Side-chain changes in a minibinder modelled against an AsnC family regulator

The target was an AsnC family transcriptional regulator from the Terrabacteria group, or possibly one domain of it.

Target sequence: MDAIDRKIVSLLRDNGRLSQETLAQRVHLSRPAVHERVKRLEEQGILRGYQALVDWEALGLPITAFIWVRTSGTQCHEVGQLLMRLGNQESIVEECHRVTGEWCMLLKVRVALPLALQALIDRIRAVPDVQATMTTLALSTLNARVSGDEEVLG

Starting binder sequence: SSSSSNSRRRRLIMEFLAEYYAALKKLAEDSDIDASLSWYEDEDGNYVFILTVDGVTKTFVVKKR

Structure prediction before any mutation:
Amino acid sequence: MDAIDRKIVSLLRDNGRLSQETLAQRVHLSRPAVHERVKRLEEQGILRGYQALVDWEALGLPITAFIWVRTSGTQCHEVGQLLMRLGNQESIVEECHRVTGEWCMLLKVRVALPLALQALIDRIRAVPDVQATMTTLALSTLNARVSGDEEVLG
Amino acid sequence: SSSSSNSRRRRLIMEFLAEYYAALKKLAEDSDIDASLSWYEDEDGNYVFILTVDGVTKTFVVKKR
């Protein structure tokens, strides 16, 4: 991956809807050259996909929580796959991370209301090998997608 | 009676949690106060809440019964 590829990735990370014409202008290449580079980056898995940023409150899932999970034994990968499937219309398991320490997994979840959060926790605790959970509520989410992620002035 | 007392207990706890969470969110928006609220359910079904405000942590237990 060369410096031009890195610039293309950076530009698309800031705005995934940039046209190939705008990318080409900004990296000083032809449109076909940028197209080939973007295609290669996608084929190599460097560009893994594109997503919309959403207002989760407008979608009826205003509560963000982190759920720490402790499992017994060595089946953390399989447990993680099961946990990712436990969402429903009132809850989403957005991310599952295998982490170091006493708590071996960390989930990021979006839920509609506190009873839905408890219901999701109950489903997590029902998964084989899950020994314990601890839930921490998010107070706010700071959006790191602001262009020019510079140090804060002053 | 039925299982309504445990279901009512869990509902009341979650409703209290919702009101407390709303207050913490508002406090965090208005200031840089370091606050967190975590909980887990122990092996006896008790809720164990862990509250931190400005580096001071308090733990309290809401028993199942």
């Amino acid at each position: 991956m060369d410096a031009i590829d890195r610039k293309i990735v950076s530009l698309l990370r800031d705005n995934g809807r940039l046209s190939q014409e705008t990318l080409a202008q900004r990296v000083h290449l032809s449109r076909p050259a940028v197209h080939e580079r973007v295609k290669r980056l996608e084929e190599q898995g460097i560009l893994r996909g594109y997503q919309a940023l959403v207002d989760w409150e407008a979608l009826g899932l205003p509560i963000t929580a982190f759920i720490w999970v402790r499992t017994s034994g060595t089946q953390c990968h399989e447990v993680g796959q099961l946990l990712m499937r436990l969402g429903n219309q009132e809850s989403i398991v957005e991310e599952c991370h295998r982490v170091t320490g006493e708590w071996c997994m960390l989930l990021k979840v979006r839920v509609a209301l506190p009873l839905a959060l408890q219901a999701l926790i109950d489903r997590i605790r029902a998964v084989p090998d899950v020994q314990a959970t601890m839930t921490t509520l998010a107070l706010s989410t700071l959006n790191a997608r602001v262009s020019g992620d510079e140090e804060v002035l002053g | 009676s039925s299982s309504s007392s445990n279901s009512r207990r869990r509902r009341l706890i979650m409703e209290f949690l919702a009101e407390y969470y709303a207050a913490l969110k508002k406090l965090a928006e208005d200031s840089d106060i370091d606050a967190s609220l975590s909980w887990y359910e122990d092996e006896d079904g008790n809720y164990v809440f862990i509250l931190t405000v400005d580096g001071v942590t308090k733990t309290f237990v809401v028993k199942k019964r």

Nothing here rests on binding measurements; every structure and every outcome is a computed prediction.

1. As I read the predictions, changing Glu41 to Gln in the binder's first strand made no real difference to binding. The change removed a negative charge while keeping the side chain's length. Neither version could be placed reliably on the target, so there were no contacts to compare, and the starting sequence remained the working design.

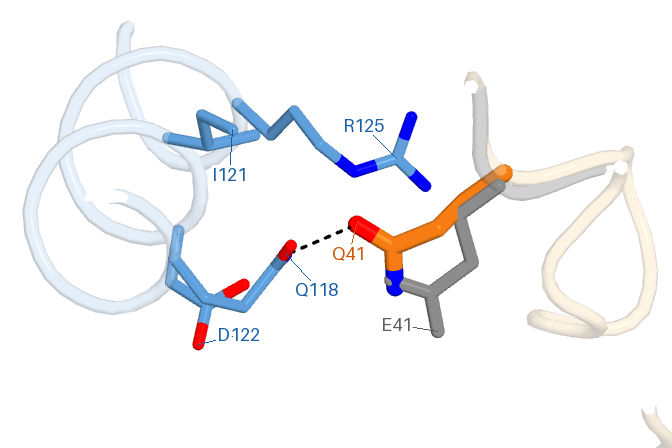
Glu41 to Gln near target Gln118, Ile121, Asp122 and Arg125, with the old side chain in gray, the new one in orange and the target's residues in blue. Here and below, any dashes link polar atoms that lie close in one sampled model; the discussion ignores those that don't recur across predictions.

2. The Arg65 to Gln design seemed, in the models, to bind about as strongly as the working design. This residue was the binder's last, in a loop, and the glutamine formed no lasting contact with the target, which may be why the lost charge mattered little. The change was not kept.

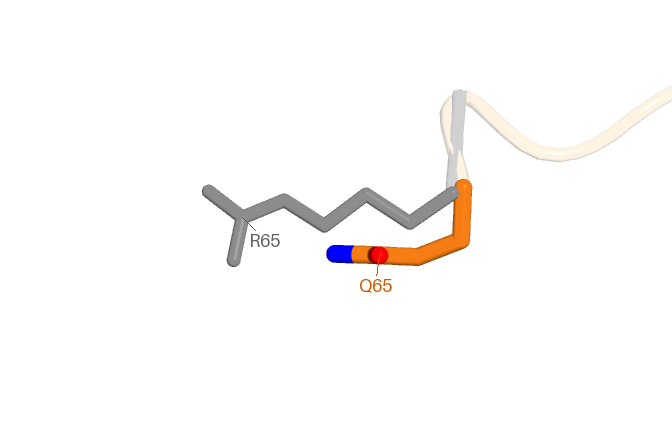
Arg65 to Gln, with no target residue near enough to be drawn.

3. As a result of Tyr21 to Trp, Lys25 to Ile and Tyr47 to Gln, predicted affinity decreased. The binder's helix gained a larger ring and a hydrophobic side chain, while its second strand lost an aromatic residue. With no dependable binding arrangement before or after, the decline could not be traced to a contact, and the design was set aside.

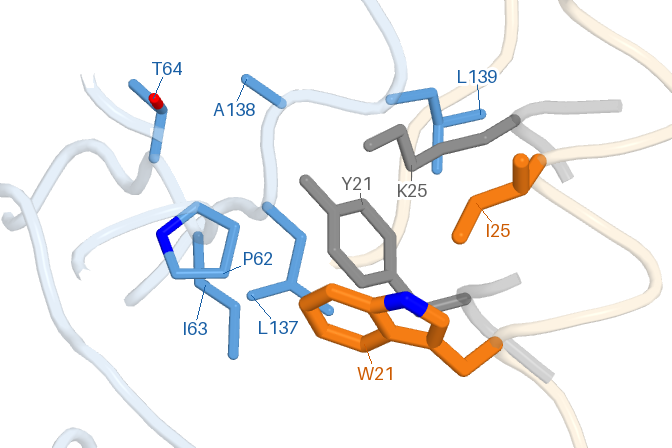
Tyr21 to Trp and Lys25 to Ile, with target residues including Ile63, Leu137, Ala138 and Leu139.

4. Changing Ser38 to Glu was unfavorable for modelled binding to the target. A small hydroxyl side chain in the binder's first strand became longer and negatively charged. The binder's position on the target remained uncertain, leaving the cause open, and serine was retained.

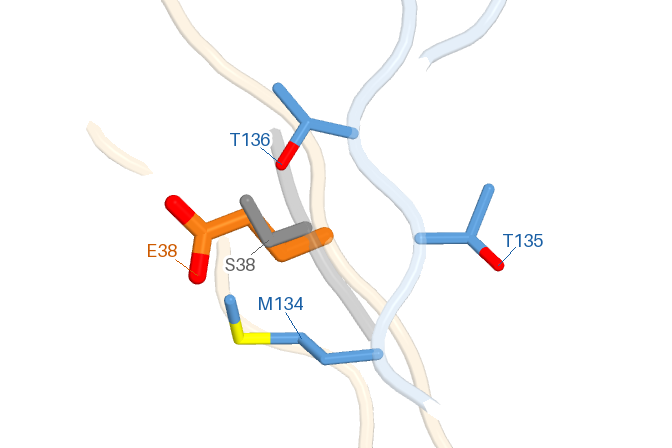
Ser38 to Glu beside target Met134, Thr135 and Thr136.

5. With Arg10 to Lys, Glu41 to Asp and Ile50 to Thr, the binder's predicted affinity fell. The helix and first-strand changes preserved charge but shortened the side chains, and the third made a position in the second strand more polar. No trustworthy complex emerged to separate their effects, and none was carried forward.

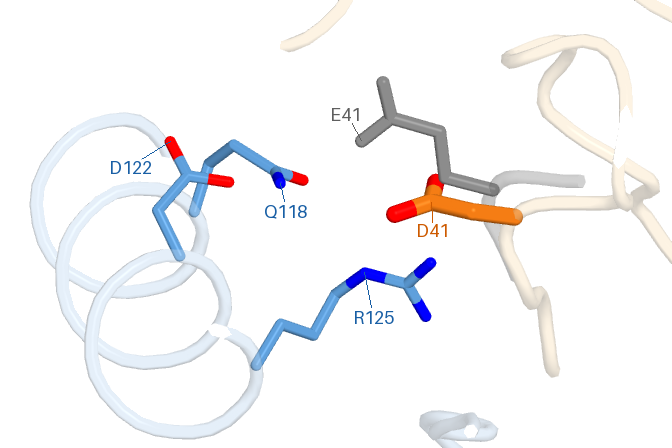
Glu41 to Asp with target Gln118, Asp122 and Arg125.

6. Computed affinity following Leu24 to Asp turned out lower. Aspartate favors helices less than leucine does and is costly to bury, so the binder's helix may have tolerated it poorly. Neither design had a settled placement against which to check that inference, and leucine stayed.

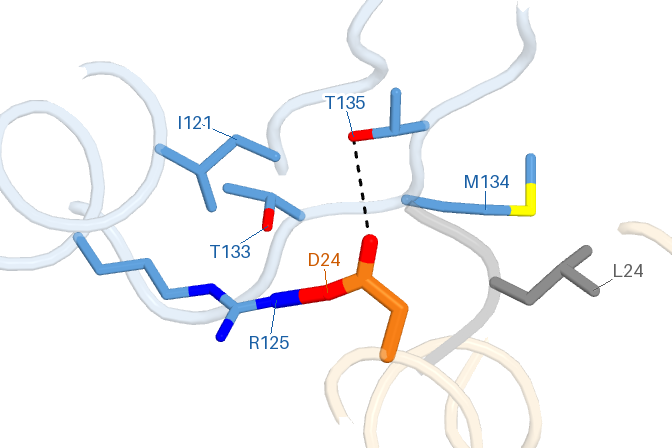
Leu24 to Asp, with the old binder laid onto the new pose and target Ile121, Arg125, Thr133, Met134 and Thr135 drawn.

7. In my reading, Leu37 to Gln, Ser38 to His and Trp39 to Tyr together amounted to a loss for predicted binding. These consecutive changes made the binder's first strand less hydrophobic overall. The models again offered no reliable contacts, no single change could be blamed, and the working design stood.

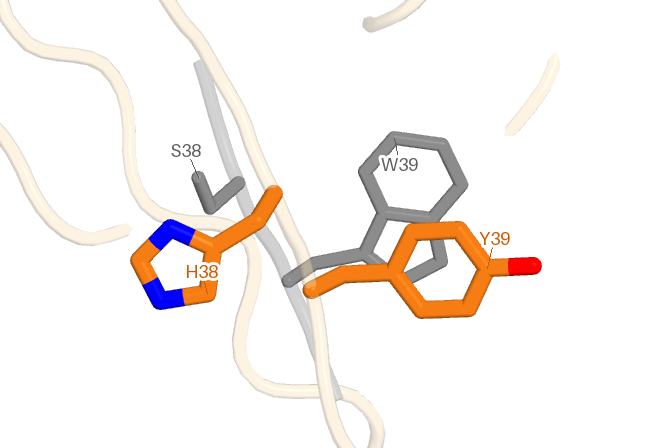
Trp39 to Tyr and Ser38 to His, with the old binder laid onto the new pose and no target residue within drawing range.

8. The design combining Arg11 to Val, Leu37 to Phe and Ile50 to Trp appeared to bind less strongly in the models than the working design. It removed a charge from the binder's helix and put aromatic rings on the first and second strands. The added hydrophobic bulk produced no convincing complex, and the changes were dropped without a structural explanation.

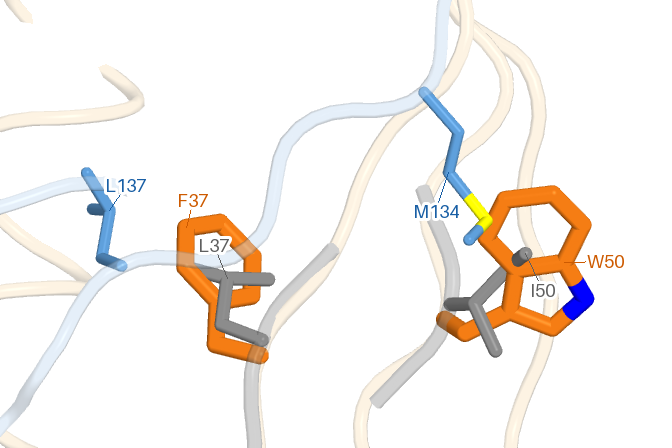
Leu37 to Phe and Ile50 to Trp with target Met134 and Leu137.

9. As a result of Arg10 to Lys alone, predicted affinity increased. Where the starting binder had no well-defined place on the target, this one did: Lys10, in the helix, lay against target Gln118 and formed a salt bridge with target Asp122. Arginine is also positive, so the advantage presumably lay in how the slimmer lysine fitted there. The same change had been part of design 5, which suggested that its companions had masked the benefit. This became the working design.

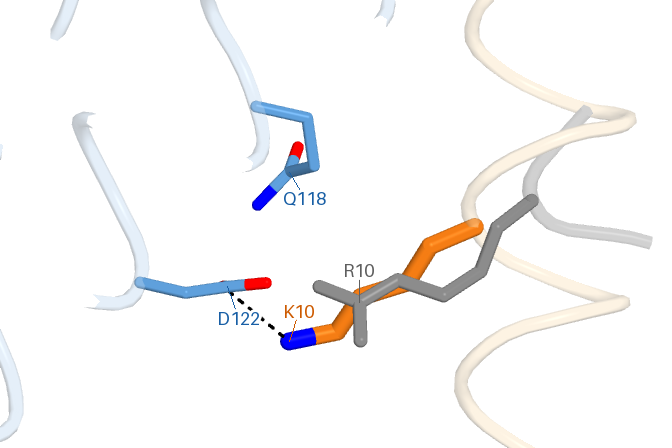
Arg10 to Lys with target Gln118 and Asp122.

10. The combination of Leu17 to Ala, Leu24 to Ile and Glu41 to Asp was strongly unfavorable for predicted binding. In the working design, the helix residues Leu17 and Leu24 had rested on target Leu137 and Leu139, respectively. Binder Glu41 had hydrogen-bonded to target Gln118 and made a salt bridge with target Arg125, although it also lay near the like charge of target Asp122. After the changes, the binder could no longer be positioned with confidence. Shorter side chains at 17 and 41 may have failed to reach their partners, and branching at 24 may have altered the fit, but these effects were not separable. The design was discarded.

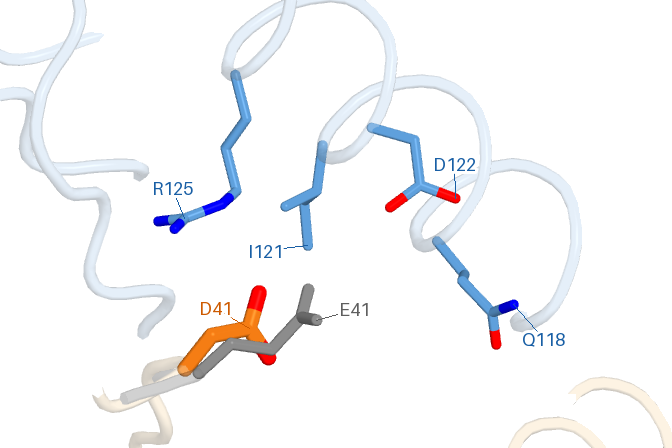
Glu41 to Asp among target Gln118, Ile121, Asp122 and Arg125.

11. The Ala18 to Gly design's predicted affinity for the target increased. Ala18, in the binder's helix, had pressed against target Pro114, whereas glycine only grazed it. Glycine usually destabilizes a helix, and reduced contact does not by itself explain a gain; possibly the methyl group had crowded the proline ring. Gly18 joined Lys10 in the working design.

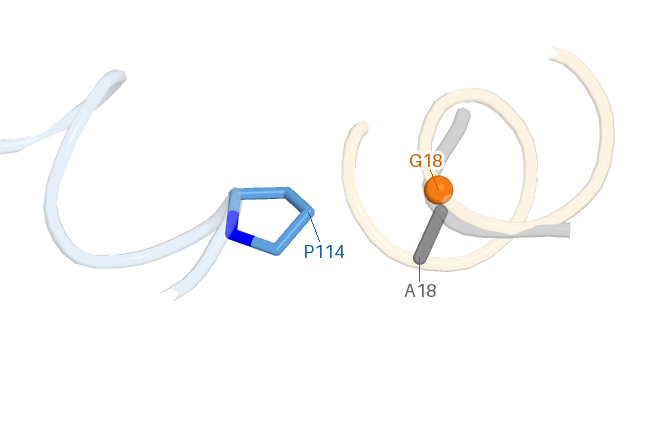
Ala18 to Gly opposite target Pro114.

12. Modelled affinity following Ile13 to Ala, Trp39 to Tyr and Glu41 to Gln turned out higher. Helix position 13 had no persistent contact with the target in either form. In the binder's first strand, Tyr39 kept the tryptophan's packing against target Ile121, Thr135 and Leu137 and its backbone hydrogen bond with Thr135. It gave up contact with target Leu117 but added a hydrogen bond to target Gln118. Binder Gln41 still bonded to Gln118 and lay along target Arg125, losing both the salt bridge to that arginine and the repulsion from target Asp122. Elsewhere, binder Leu17 regained contact with target Leu137, while binder Arg11, Leu37 and Tyr47 lost their respective contacts with target Leu115 and Leu137 and hydrogen bond to Gln118. A polar ring and a neutral amide plausibly suited this partly polar, mixed-charge surface, although no change could be credited alone. Gln41 had made no difference in design 1, and Tyr39 had been part of the poorer design 7, both before there was a defined interface. All three changes were carried forward.

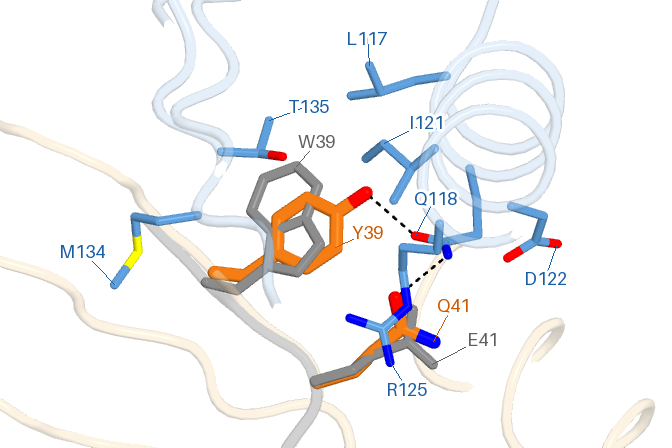
Trp39 to Tyr and Glu41 to Gln, with target residues including Leu117, Gln118, Ile121, Asp122, Arg125 and Thr135.

13. I took Met14 to Lys, Tyr21 to Ile and Ile50 to Met to be a large loss for predicted binding. In the binder's helix, Met14 had nestled against target Pro114, Leu115 and Gln118, while Tyr21 had covered target Ile63, Leu137, Ala138 and Leu139 and hydrogen-bonded to the backbone of Ala138. Binder Ile50, in the second strand, had only brushed target Met134. The new design had no reliable binding arrangement. A charge on a largely nonpolar patch and the removal of a broad ring were the likeliest causes, though neither was tested singly. The changes were rejected.

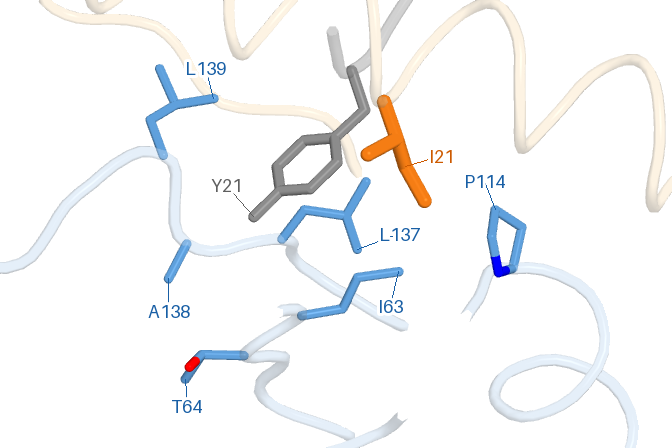
Tyr21 to Ile, with target residues including Ile63, Pro114, Leu137, Ala138 and Leu139.

14. The design with Ser3 to Ala, Ala28 to Val and Leu51 to Val seemed, by prediction, to bind more strongly than the working design. Binder positions 3, in the helix, and 51, in the second strand, made no sustained contact with the target before or after. Late in the helix, Ala28 had scarcely reached target Leu139, whereas the larger valine packed against it. Binder Leu37 also recovered its contact with target Leu137, although binder Lys25 left target Leu139 and binder Tyr21 lost its packing and hydrogen bond with target Ala138. Fuller hydrophobic contact at position 28 was the most direct explanation, but the other changes may have contributed through the binder's fold. All three entered the working design.

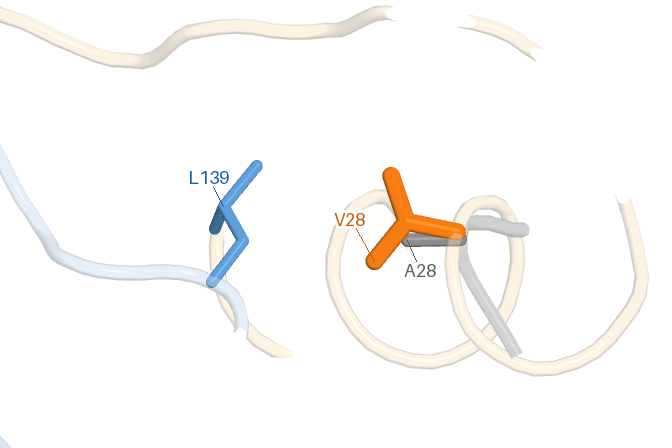
Ala28 to Val beside target Leu139.

15. As a result of Leu17 to Tyr, predicted affinity dropped sharply. The leucine had projected from the binder's helix onto target Leu137; with tyrosine, the models no longer settled on a complex. The site probably lacked room for a rigid ring with a polar tip. Leucine was retained.

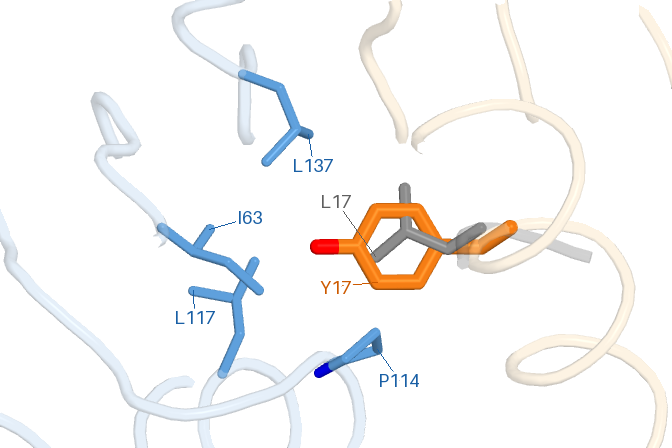
Leu17 to Tyr with target Ile63, Pro114, Leu117 and Leu137.

16. Taken together, Arg11 to Glu, Asp32 to Gly and Thr59 to Ile were highly unfavorable for modelled binding. These positions lay in the binder's helix, a loop and the third strand, and none had been in steady contact with the target, yet the binder's placement became uncertain. Lost side-chain contacts therefore did not explain the result; an effect on the binder's fold or overall charge was possible. The working design was unchanged.

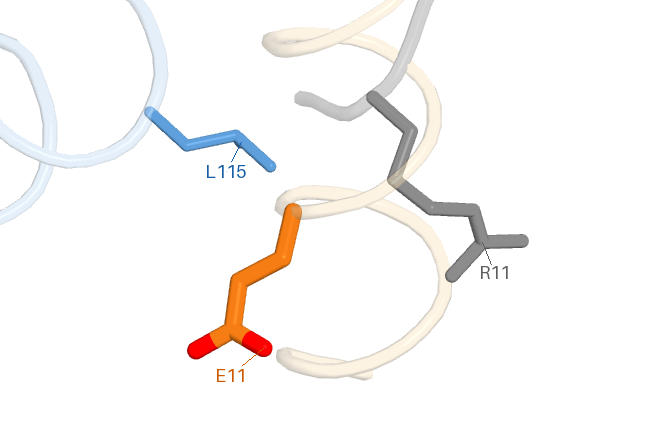
Arg11 to Glu near target Leu115, with the variant laid onto the earlier design's pose.

17. With Arg11 to Glu, Leu24 to Ala and Ser31 to Glu, predicted affinity for the target decreased. Binder positions 11 and 31, the latter in a loop, stayed out of regular contact. Ala24 still met target Leu139, and its helix neighbor Lys25 returned to that residue, but alanine offered less hydrophobic surface than leucine. Thinner packing or the added negative charge may have been responsible. Since this design kept a defined complex, Glu11 alone was unlikely to account for the collapse in design 16. None of the changes was kept.

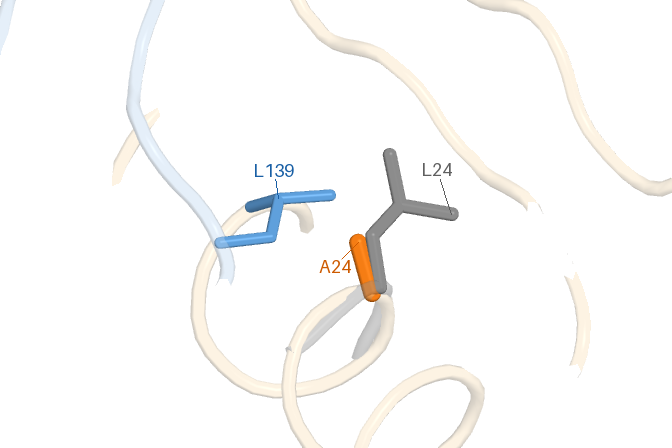
Leu24 to Ala beside target Leu139.

18. Computed affinity following Tyr39 to Ile turned out far lower. From the binder's first strand, the tyrosine had hydrogen-bonded to target Gln118, packed against target Ile121, Thr135 and Leu137, and paired its backbone with Thr135. Isoleucine left no credible complex, despite generally suiting strands. Tryptophan had supported an interface here without the bond to Gln118, so the missing feature was probably the reach and breadth of an aromatic ring. Tyrosine stayed.

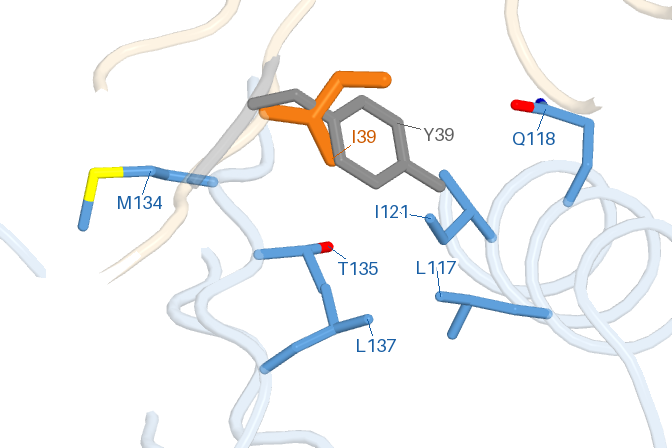
Tyr39 to Ile with target Leu117, Gln118, Ile121, Met134, Thr135 and Leu137.

19. As I read it, Leu17 to Ile was a loss for predicted binding. The binder remained on the target, but this helix residue now touched target Pro114 in place of target Leu137. The two side chains are isomers, so shape presumably mattered: isoleucine branches nearer the backbone and may not have reached as leucine did. The penalty was milder than with tyrosine, but the change was not adopted.

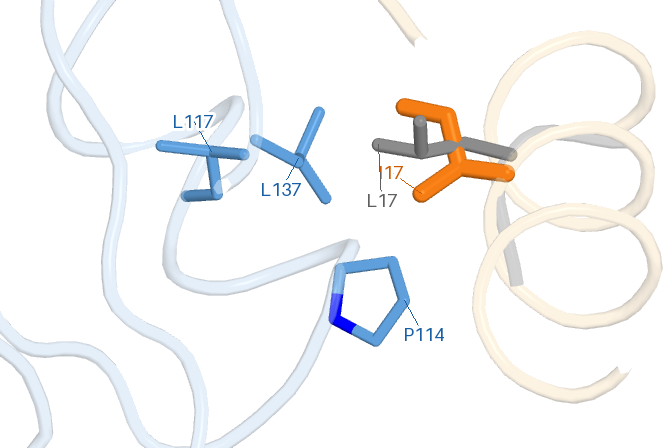
Leu17 to Ile with target Pro114, Leu117 and Leu137.

The best design overall was design 14, which carried Ser3 to Ala, Arg10 to Lys, Ile13 to Ala, Ala18 to Gly, Ala28 to Val, Trp39 to Tyr, Glu41 to Gln and Leu51 to Val. It was predicted to bind far better than the starting sequence, through a confidently modelled interface.

Final binder sequence: SSASSNSRRKRLAMEFLGEYYAALKKLVEDSDIDASLSYYQDEDGNYVFIVTVDGVTKTFVVKKR

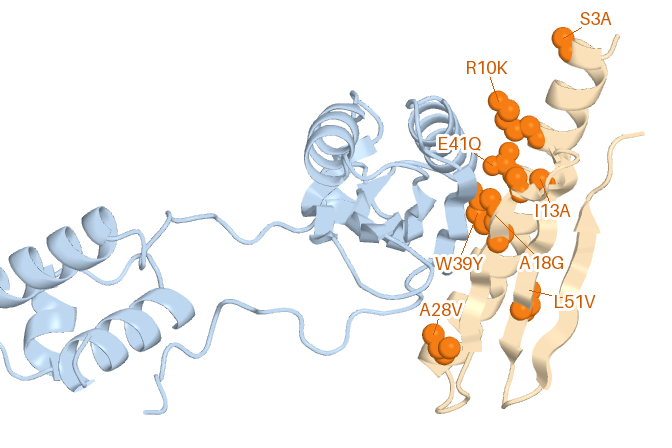
The whole final complex, with the target in pale blue, the binder in pale orange and the side chains that differ from the start as orange spheres.

The predictions favored a binder that met this target with a helix and a strand together. Along the helix, they favored nonpolar contact from Met14 to target Pro114 and Leu115, from Leu17 to target Leu137, from the Tyr21 ring to target Ile63, Leu137 and Leu139, and from Leu24 and Val28 to target Leu139. Position 18 did better with glycine than with alanine opposite target Pro114. In the first strand, binder Leu37 and Tyr39 paired their backbones with target Leu137 and Thr135, with an aromatic side chain preferred at 39. Binder Ser38 hydrogen-bonded to target Thr136, and binder Tyr40 lay on target Met134. At the polar end of the site, the models favored Lys10 paired with target Asp122, and the final design surrounded target Gln118 with hydrogen bonds from Tyr39 and Gln41 and packing from Lys10, Met14 and Tyr47.

The clearest things to avoid, according to the predictions, were a ring or a beta-branched side chain at binder position 17 and a smaller aliphatic residue at 39. Glutamate at 38 and aspartate at 24 were also disfavored, though only before an interface was defined. Lysine at 14, loss of the ring at 21, alanine at 17 or 24 and aspartate at 41 appeared only in poorer designs with several changes, so the evidence against each was weaker.